The target was a bacterial DUF4148 domain-containing protein.

Target sequence: MGLVLATLMITTAGIAAANTATPRVHRRAVNQHARIHQGVRSGRLTPGETARLRMGQHHVHAMAHRAKADGVVTPRERARLWHAQNRQSRHIYRLKHNARRA

Starting nanobody, numbered sequentially along its chain: QVQLVESGGGLVQAGGSLRLSCVVSGSISSTQFVGWYRQAPGKQRELVAAIDGSGYTMYVDSVKGRFTISKDNAKKTVYLQMNSLKPEDTADYFCNLGRLDGRGLDVWGQGTQVTVSS

Predicted starting complex, target first:
Amino acid sequence: MGLVLATLMITTAGIAAANTATPRVHRRAVNQHARIHQGVRSGRLTPGETARLRMGQHHVHAMAHRAKADGVVTPRERARLWHAQNRQSRHIYRLKHNARRA
Amino acid sequence: QVQLVESGGGLVQAGGSLRLSCVVSGSISSTQFVGWYRQAPGKQRELVAAIDGSGYTMYVDSVKGRFTISKDNAKKTVYLQMNSLKPEDTADYFCNLGRLDGRGLDVWGQGTQVTVSS
């Protein structure tokens, strides 16, 4: 009884999470926030550059939120999120490695 | 070629309000943002507020709750509504257009002076 119930609860939670889950998008967003934060602490990012990158993080977050709104994240939506995060990664790199300093 | 023209500066008493305008001679795309900066005498130019092509806004802490950045796409204009002005807000105010991706050079306006009397 208890083992079957625990197994069923685990599988139903796992199925629901898989339909709307974006674990790679989340992990990349966390990593990108850390990269931005490091740029601020080190003085490699000016306040204007930091604002730009945080706006980019917001846009990816908003895109992911919209993709989850109907209960299923489609392959097309996953591809859009992947491309958006690739662009954001390049923006972070570019702004952290230019001649400007805080 | 994009040009920015600021206007709306002037002399105002502490506690008063002003609205700055930045007219952009081209479209503001979703890959761009407009920032308002200010520079007081003897100080470095500092970010005040920013808005991007989607309408998302950011503010520095010292102006939150007092300043509002907005845009009118039809007029190609970005506004900075400044309420509850303090003498510390006295500065030249500059509009800046830049790319979110960090490519190219930023475009700056000529500035508009704001003086807040005590």

All structures and binding outcomes described here were predicted by computation, and none was measured.

## Round 1: Leu100→Arg

Leu100→Arg, in the binder's CDR3 loop, was predicted to be severely damaging. The leucine had rested against target Arg52 and Met55, whereas the variant could not be placed with confidence. A positive charge was probably unwelcome beside an arginine and a nonpolar methionine. The starting design remained the incumbent.

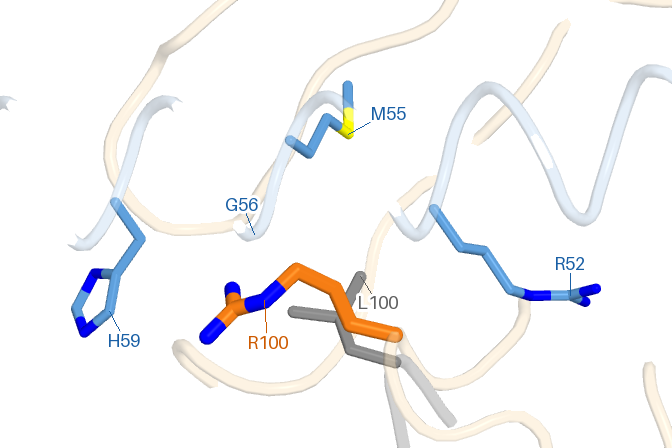
Leu100→Arg is shown with the old side chain in gray, the new one in orange, and target Arg52, Met55, Gly56 and His59 in blue. The close-ups each come from a single predicted structure, whose polar contacts are dashed; the text follows the consensus of the predictions, so the two can differ.

## Round 2: Asp52→Trp + Arg99→Gly + Asp101→Gly

Asp52→Trp + Arg99→Gly + Asp101→Gly ranked far worse and gave no reliable pose. In CDR2, Asp52 had touched target Met55 and hydrogen-bonded to His59. In CDR3, Arg99 had grazed target Arg52, while Asp101 had met target His91 and made a backbone hydrogen bond to Arg94. The bulky tryptophan or a loop loosened by glycines could have been responsible.

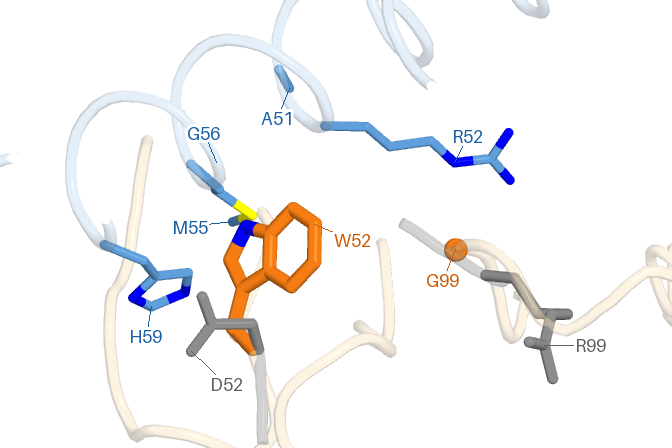
Asp52→Trp + Arg99→Gly are shown near target Arg52, Met55 and His59.

## Round 3: Leu100→Ile

Leu100→Ile made a far better predicted binder and became the incumbent. The pose shifted, and the side chain lay against target Met55 and His59 instead of Arg52 and Met55. In the binder's framework, Gln44 reached target Arg100 and the backbone of Arg101, and Arg45 made a backbone hydrogen bond to target Arg100. Binder Asp101 left target His91, and binder Arg103 moved away from the like-charged target Arg94.

Isoleucine is as large as leucine but branches closer to the backbone. That difference in shape may have favored a new seating of the whole nanobody.

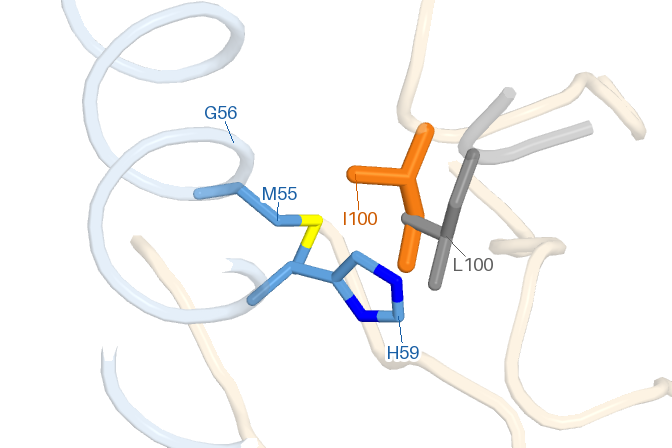
Leu100→Ile is shown beside target Met55, Gly56 and His59.

## Round 4: Asp52→Tyr

Asp52→Tyr was expected to hurt badly. In the incumbent, binder Asp52 only brushed target Met55, yet the variant had no dependable pose. Together with the tryptophan of round 2, this suggested that the position had little room for an aromatic ring.

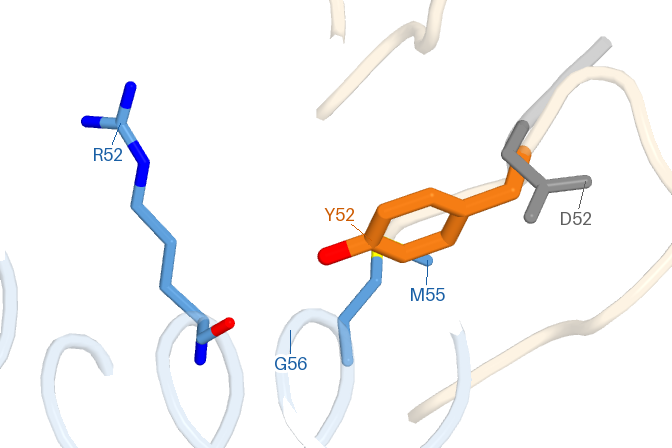
Asp52→Tyr is shown with target Arg52, Met55 and Gly56.

## Round 5: Asp101→Thr

With Asp101→Thr, the design was much less likely to bind, by the model. In the shifted pose, the aspartate had formed a salt bridge with target Arg87 and a backbone hydrogen bond to Arg94. Threonine touched target Gly56 instead, and the salt bridge from binder Asp106 to target Arg52 also disappeared. The small, neutral side chain apparently offered too little packing to repay those losses.

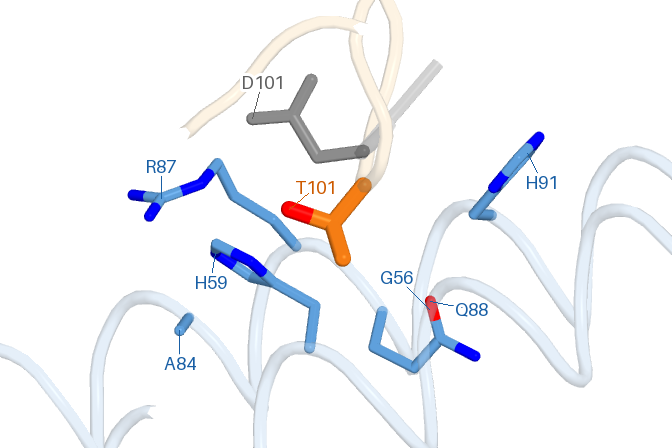
Asp101→Thr is shown among target Gly56, His59, Arg87 and His91.

## Round 6: Ser30→Glu + Tyr56→Gln

Ser30→Glu + Tyr56→Gln ranked worse than the incumbent. In CDR1, Ser30 had scarcely reached target His59, and glutamate gained a salt bridge to target Arg66. In CDR2, Tyr56 had lain against target Met55 and His58, whereas glutamine hydrogen-bonded to His58 but left Met55. Losing the ring's cover over the methionine may have outweighed the polar gains, though neither replacement was tested alone.

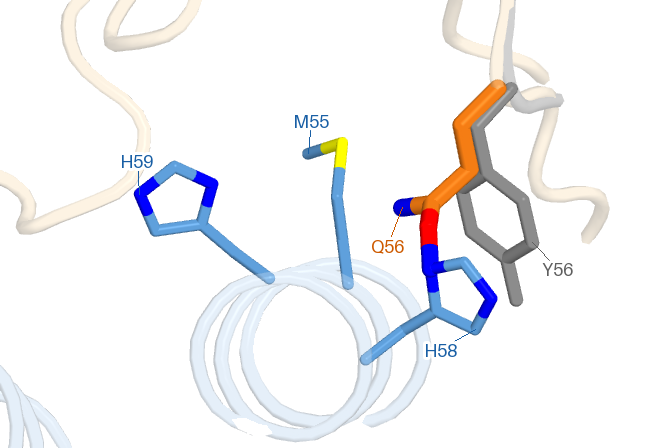
Tyr56→Gln is shown beside target Met55, His58 and His59.

## Round 7: Thr31→Ser + Ala50→Val + Asp106→Trp

Thr31→Ser + Ala50→Val + Asp106→Trp was predicted to be highly damaging, and no convincing complex emerged. Binder Thr31 had only skimmed target His59, but Ala50 had sat against target Met55, and Asp106 had paired with target Arg52. Crowding at the methionine and exchanging a salt bridge for a large ring were both plausible causes.

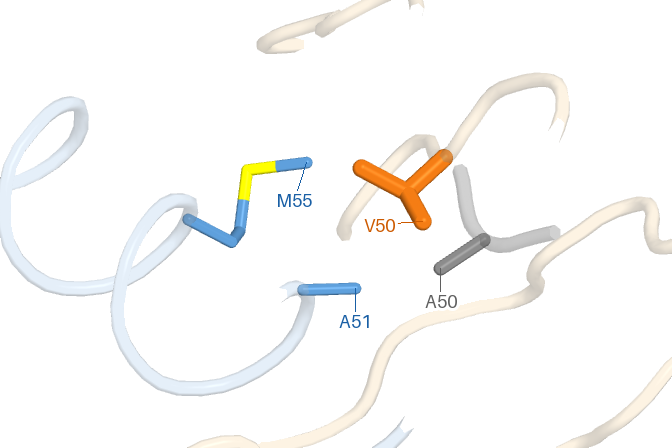
Ala50→Val is shown next to target Ala51 and Met55.

## Round 8: Met58→Phe + Gly102→Arg

Met58→Phe + Gly102→Arg gave a poorer predicted binder. The flexible Met58 of CDR2 had spanned target Ala51, Arg54 and Met55, and phenylalanine traded Met55 for Thr50. Gly102 had made a backbone hydrogen bond to target Arg94, whereas arginine merely grazed target Arg52 and His91. The framework contacts gained in round 3 vanished, and binder Arg103 ended up near target Arg52 and Arg100. Extra positive charge probably suited this arginine-rich surface poorly, although the ring may also have contributed.

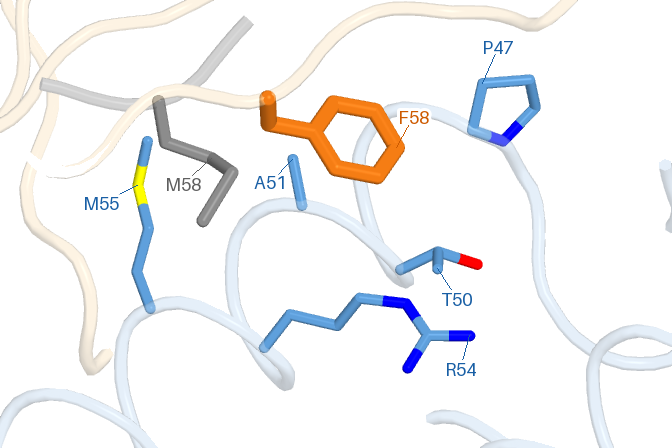
Met58→Phe is shown with target Thr50, Ala51, Arg54 and Met55.

## Round 9: Ile51→Leu + Tyr56→Val

The CDR2 pair Ile51→Leu + Tyr56→Val ranked far worse, leaving the pose uncertain. Binder Ile51 had hardly met target Met55, while Tyr56 had covered both Met55 and His58. Valine was probably too short to stand in for the ring, but this round alone could not divide the blame.

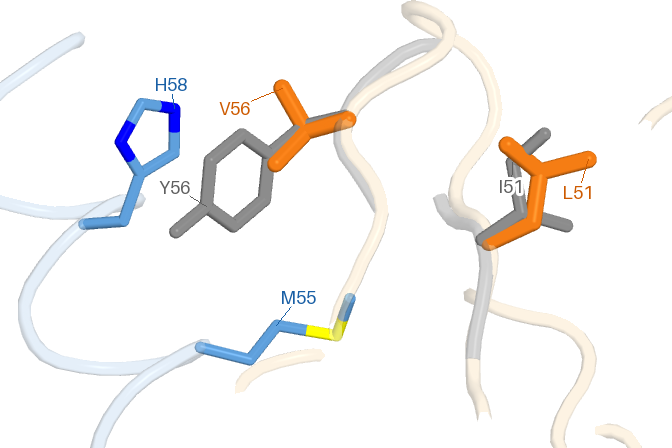
Ile51→Leu + Tyr56→Val are shown near target Met55 and His58.

## Round 10: Ile51→Leu

Ile51→Leu alone was expected to hurt, though less than the preceding pair, which implied that Tyr56→Val had added to that damage. Leucine kept the same faint contact with target Met55, so local contacts did not explain the result. Farther away, binder Arg45 lost its backbone hydrogen bond to target Arg100, and binder Glu46 lost its salt bridge to the same residue.

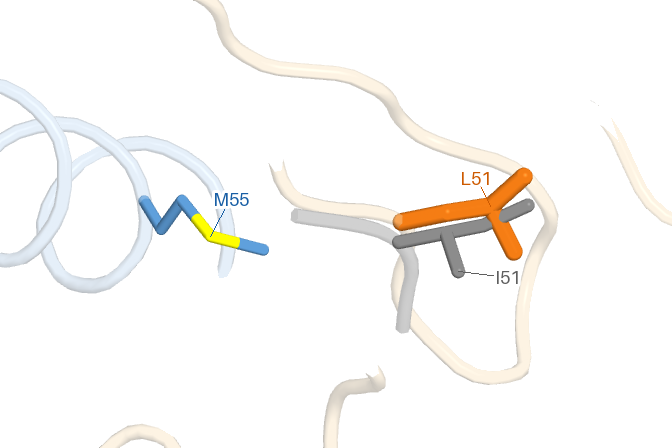
Ile51→Leu is shown beside target Met55.

## Round 11: Asp101→Thr + Gly102→Val

Asp101→Thr + Gly102→Val produced a much poorer predicted binder. Both new side chains met target His91, and valine also reached Leu95. However, the salt bridge to target Arg87, the backbone bonds to Arg94 and framework contacts with target Arg100 and Arg101 were lost. Threonine had already done heavy damage alone, and valine's added packing did not rescue it.

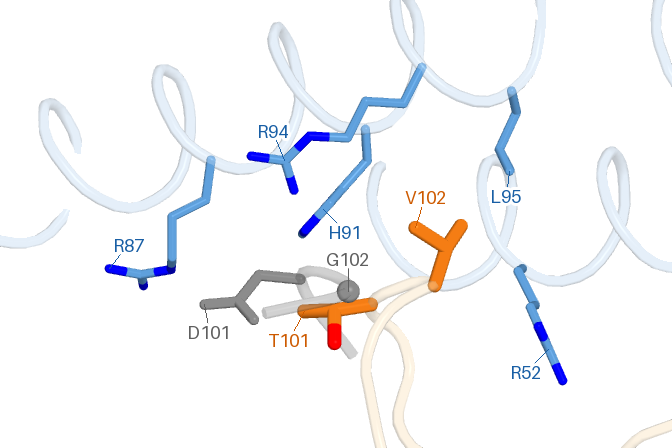
Asp101→Thr + Gly102→Val are shown with target Arg87, His91, Arg94 and Leu95.

## Round 12: Ala50→Ser + Ile100→Phe + Gly102→Ser

By the model, Ala50→Ser + Ile100→Phe + Gly102→Ser made binding far less likely, and the variant had no trustworthy placement. Binder Ala50 and Ile100 had both touched target Met55, with Ile100 also against His59, and Gly102 had bonded to target Arg94. A hydroxyl beside the methionine, an oversized ring or a less pliable loop could each have disturbed the fit.

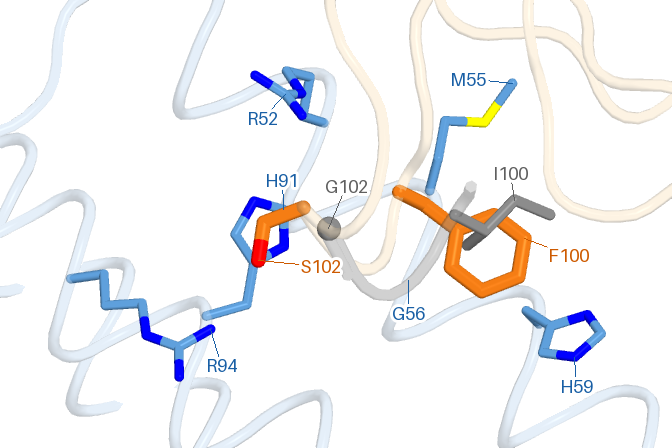
Ile100→Phe + Gly102→Ser are shown near target Met55, His59, His91 and Arg94.

## Round 13: Phe33→Val + Asp101→Leu

Phe33→Val + Asp101→Leu was predicted to be advantageous, and both replacements were carried forward. In CDR1, valine kept phenylalanine's contact with target Met55 but released Arg52, which gained a backbone hydrogen bond from binder Ile100. Leucine gave up aspartate's bonds to target Arg87 and Arg94 and settled among target Gly56, His59, Val60, Ala84 and Gln88.

Filling this patch between helical segments may have repaid the lost salt bridges, including that of binder Asp106, as the smaller threonine had not. The credit nevertheless belonged to the pair.

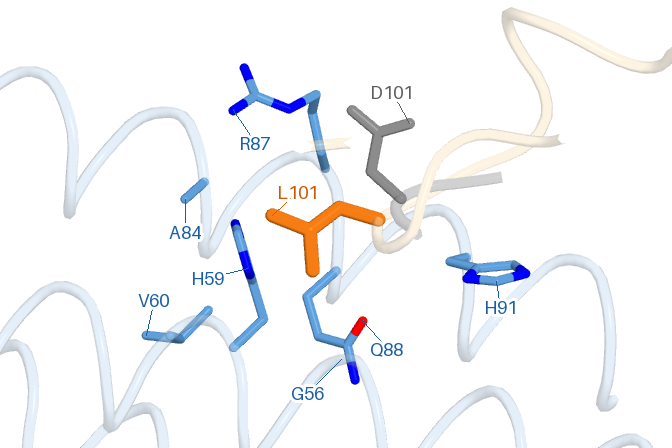
Asp101→Leu is shown among target Gly56, His59, Val60, Ala84 and Gln88.

## Round 14: Thr31→Asp + Ile100→Leu + Leu101→Asp

Thr31→Asp + Ile100→Leu + Leu101→Asp ranked far worse than the new incumbent. Binder position 31, previously just touching target His59, made no lasting contact. The pose shifted, and the restored CDR3 residues resumed their starting contacts: Leu100 with target Arg52 and Met55, and Asp101 with target His91 and Arg94. Undoing the packing gained in rounds 3 and 13 was the likeliest explanation.

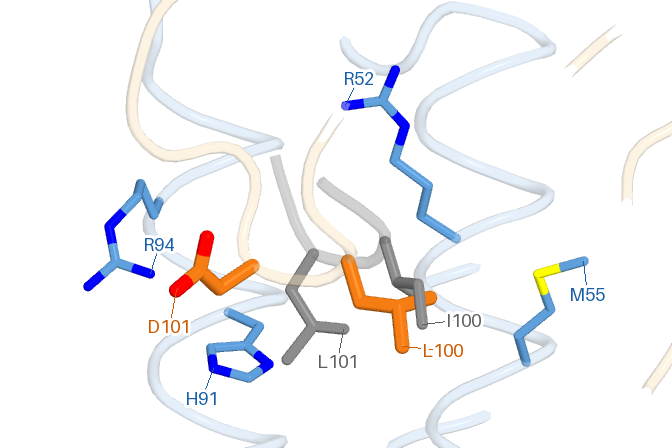
Ile100→Leu + Leu101→Asp are shown with target Arg52, Met55, His91 and Arg94.

## Round 15: Ile51→Val + Tyr59→Val + Arg103→Asp

Ile51→Val + Tyr59→Val + Arg103→Asp was expected to help, and this variant became the incumbent. Binder position 51 still only brushed target Met55, and position 59 lost a faint contact with target Ala51. Arg103 had hovered near target Arg94, whereas aspartate formed a salt bridge with target Arg87. Binder Gly102 also regained its bond to Arg94, although Glu46 left target Thr46 and Gly48. The charge reversal offered the clearest rationale, but it was not separated from the valines.

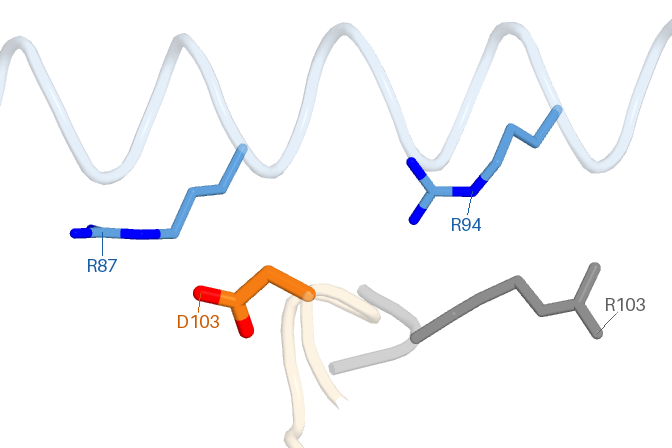
Arg103→Asp is shown beside target Arg87 and Arg94.

## Round 16: Ser30→Ala

Ser30→Ala was predicted to be tolerated, ranking about level with the incumbent, which was retained. Both side chains barely reached target His59, so the hydroxyl seemed to matter little. Binder Glu46 recovered its hydrogen bond to target Thr46 without evident benefit.

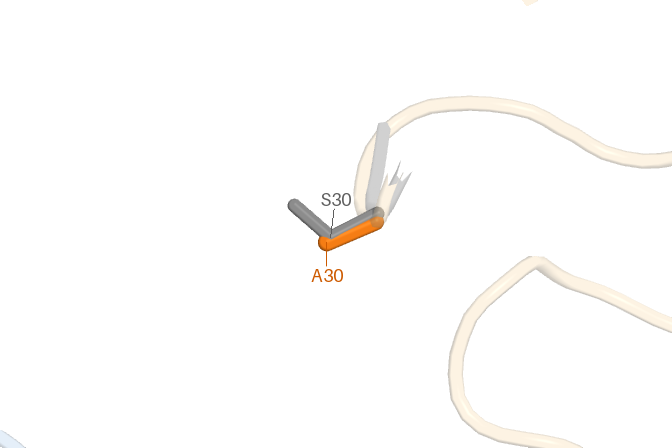
Ser30→Ala is shown with no target residue close enough to be drawn.

## Round 17: Val33→Glu + Tyr56→Gln + Met58→Ile

Val33→Glu + Tyr56→Gln + Met58→Ile yielded a far poorer predicted binder that could not be positioned reliably. Each replaced residue had pressed against target Met55, with Tyr56 also on target His58 and Met58 on target Ala51 and Arg54. Adding charge, polarity and a different shape together probably broke up the methionine's nonpolar surroundings.

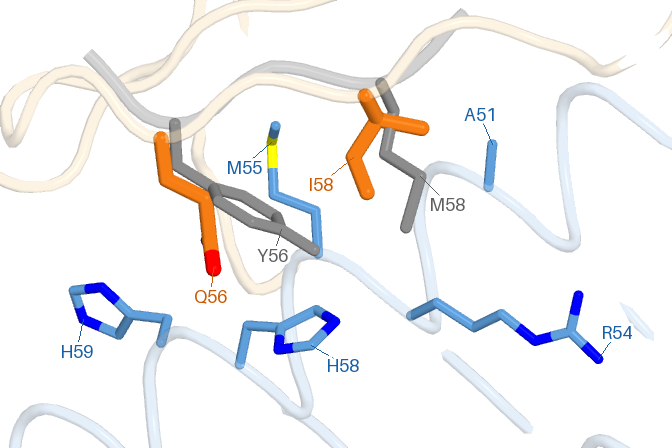
Tyr56→Gln + Met58→Ile are shown near target Ala51, Arg54, Met55 and His58.

## The resulting design

The incumbent from round 15 was the best overall and ranked far better than the start. It carried Phe33→Val + Ile51→Val + Tyr59→Val + Leu100→Ile + Asp101→Leu + Arg103→Asp, and its interface was predicted with confidence.

Final sequence: QVQLVESGGGLVQAGGSLRLSCVVSGSISSTQVVGWYRQAPGKQRELVAAVDGSGYTMVVDSVKGRFTISKDNAKKTVYLQMNSLKPEDTADYFCNLGRILGDGLDVWGQGTQVTVSS

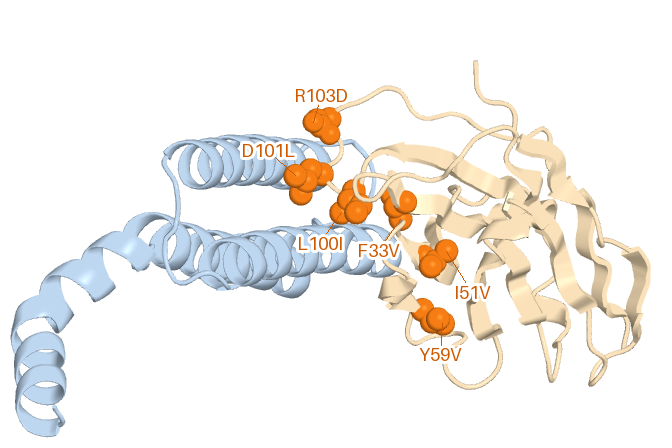
The whole final complex is shown with the target in pale blue, the binder in pale orange, and side chains that differ from the start as orange spheres.

The predictions favored close, largely nonpolar packing around target Met55, supplied by binder Val33, Ala50, Tyr56, Met58 and Ile100, with the small Asp52 alongside. Isoleucine at binder position 100 had the firmest support, since it produced a large gain alone. Further along CDR3, the favored pattern was a hydrophobic Leu101 reaching toward target Gly56 and Ala84, a glycine at 102 bonding to target Arg94, and an acidic Asp103 facing target Arg87. Leu101 and Asp103 were supported only in combination with other replacements. Framework Gln44 and Arg45 extended the interface to the target's tail.

The predictions disfavored aromatic bulk at binder position 52, arginine at 100, threonine at 101 and leucine at 51. Combinations that replaced Ala50, Tyr56, Met58 or Gly102 also fared poorly. Overall, they favored side chains shaped to fit the target's helices, with negative charge beside its arginines where that cost no packing.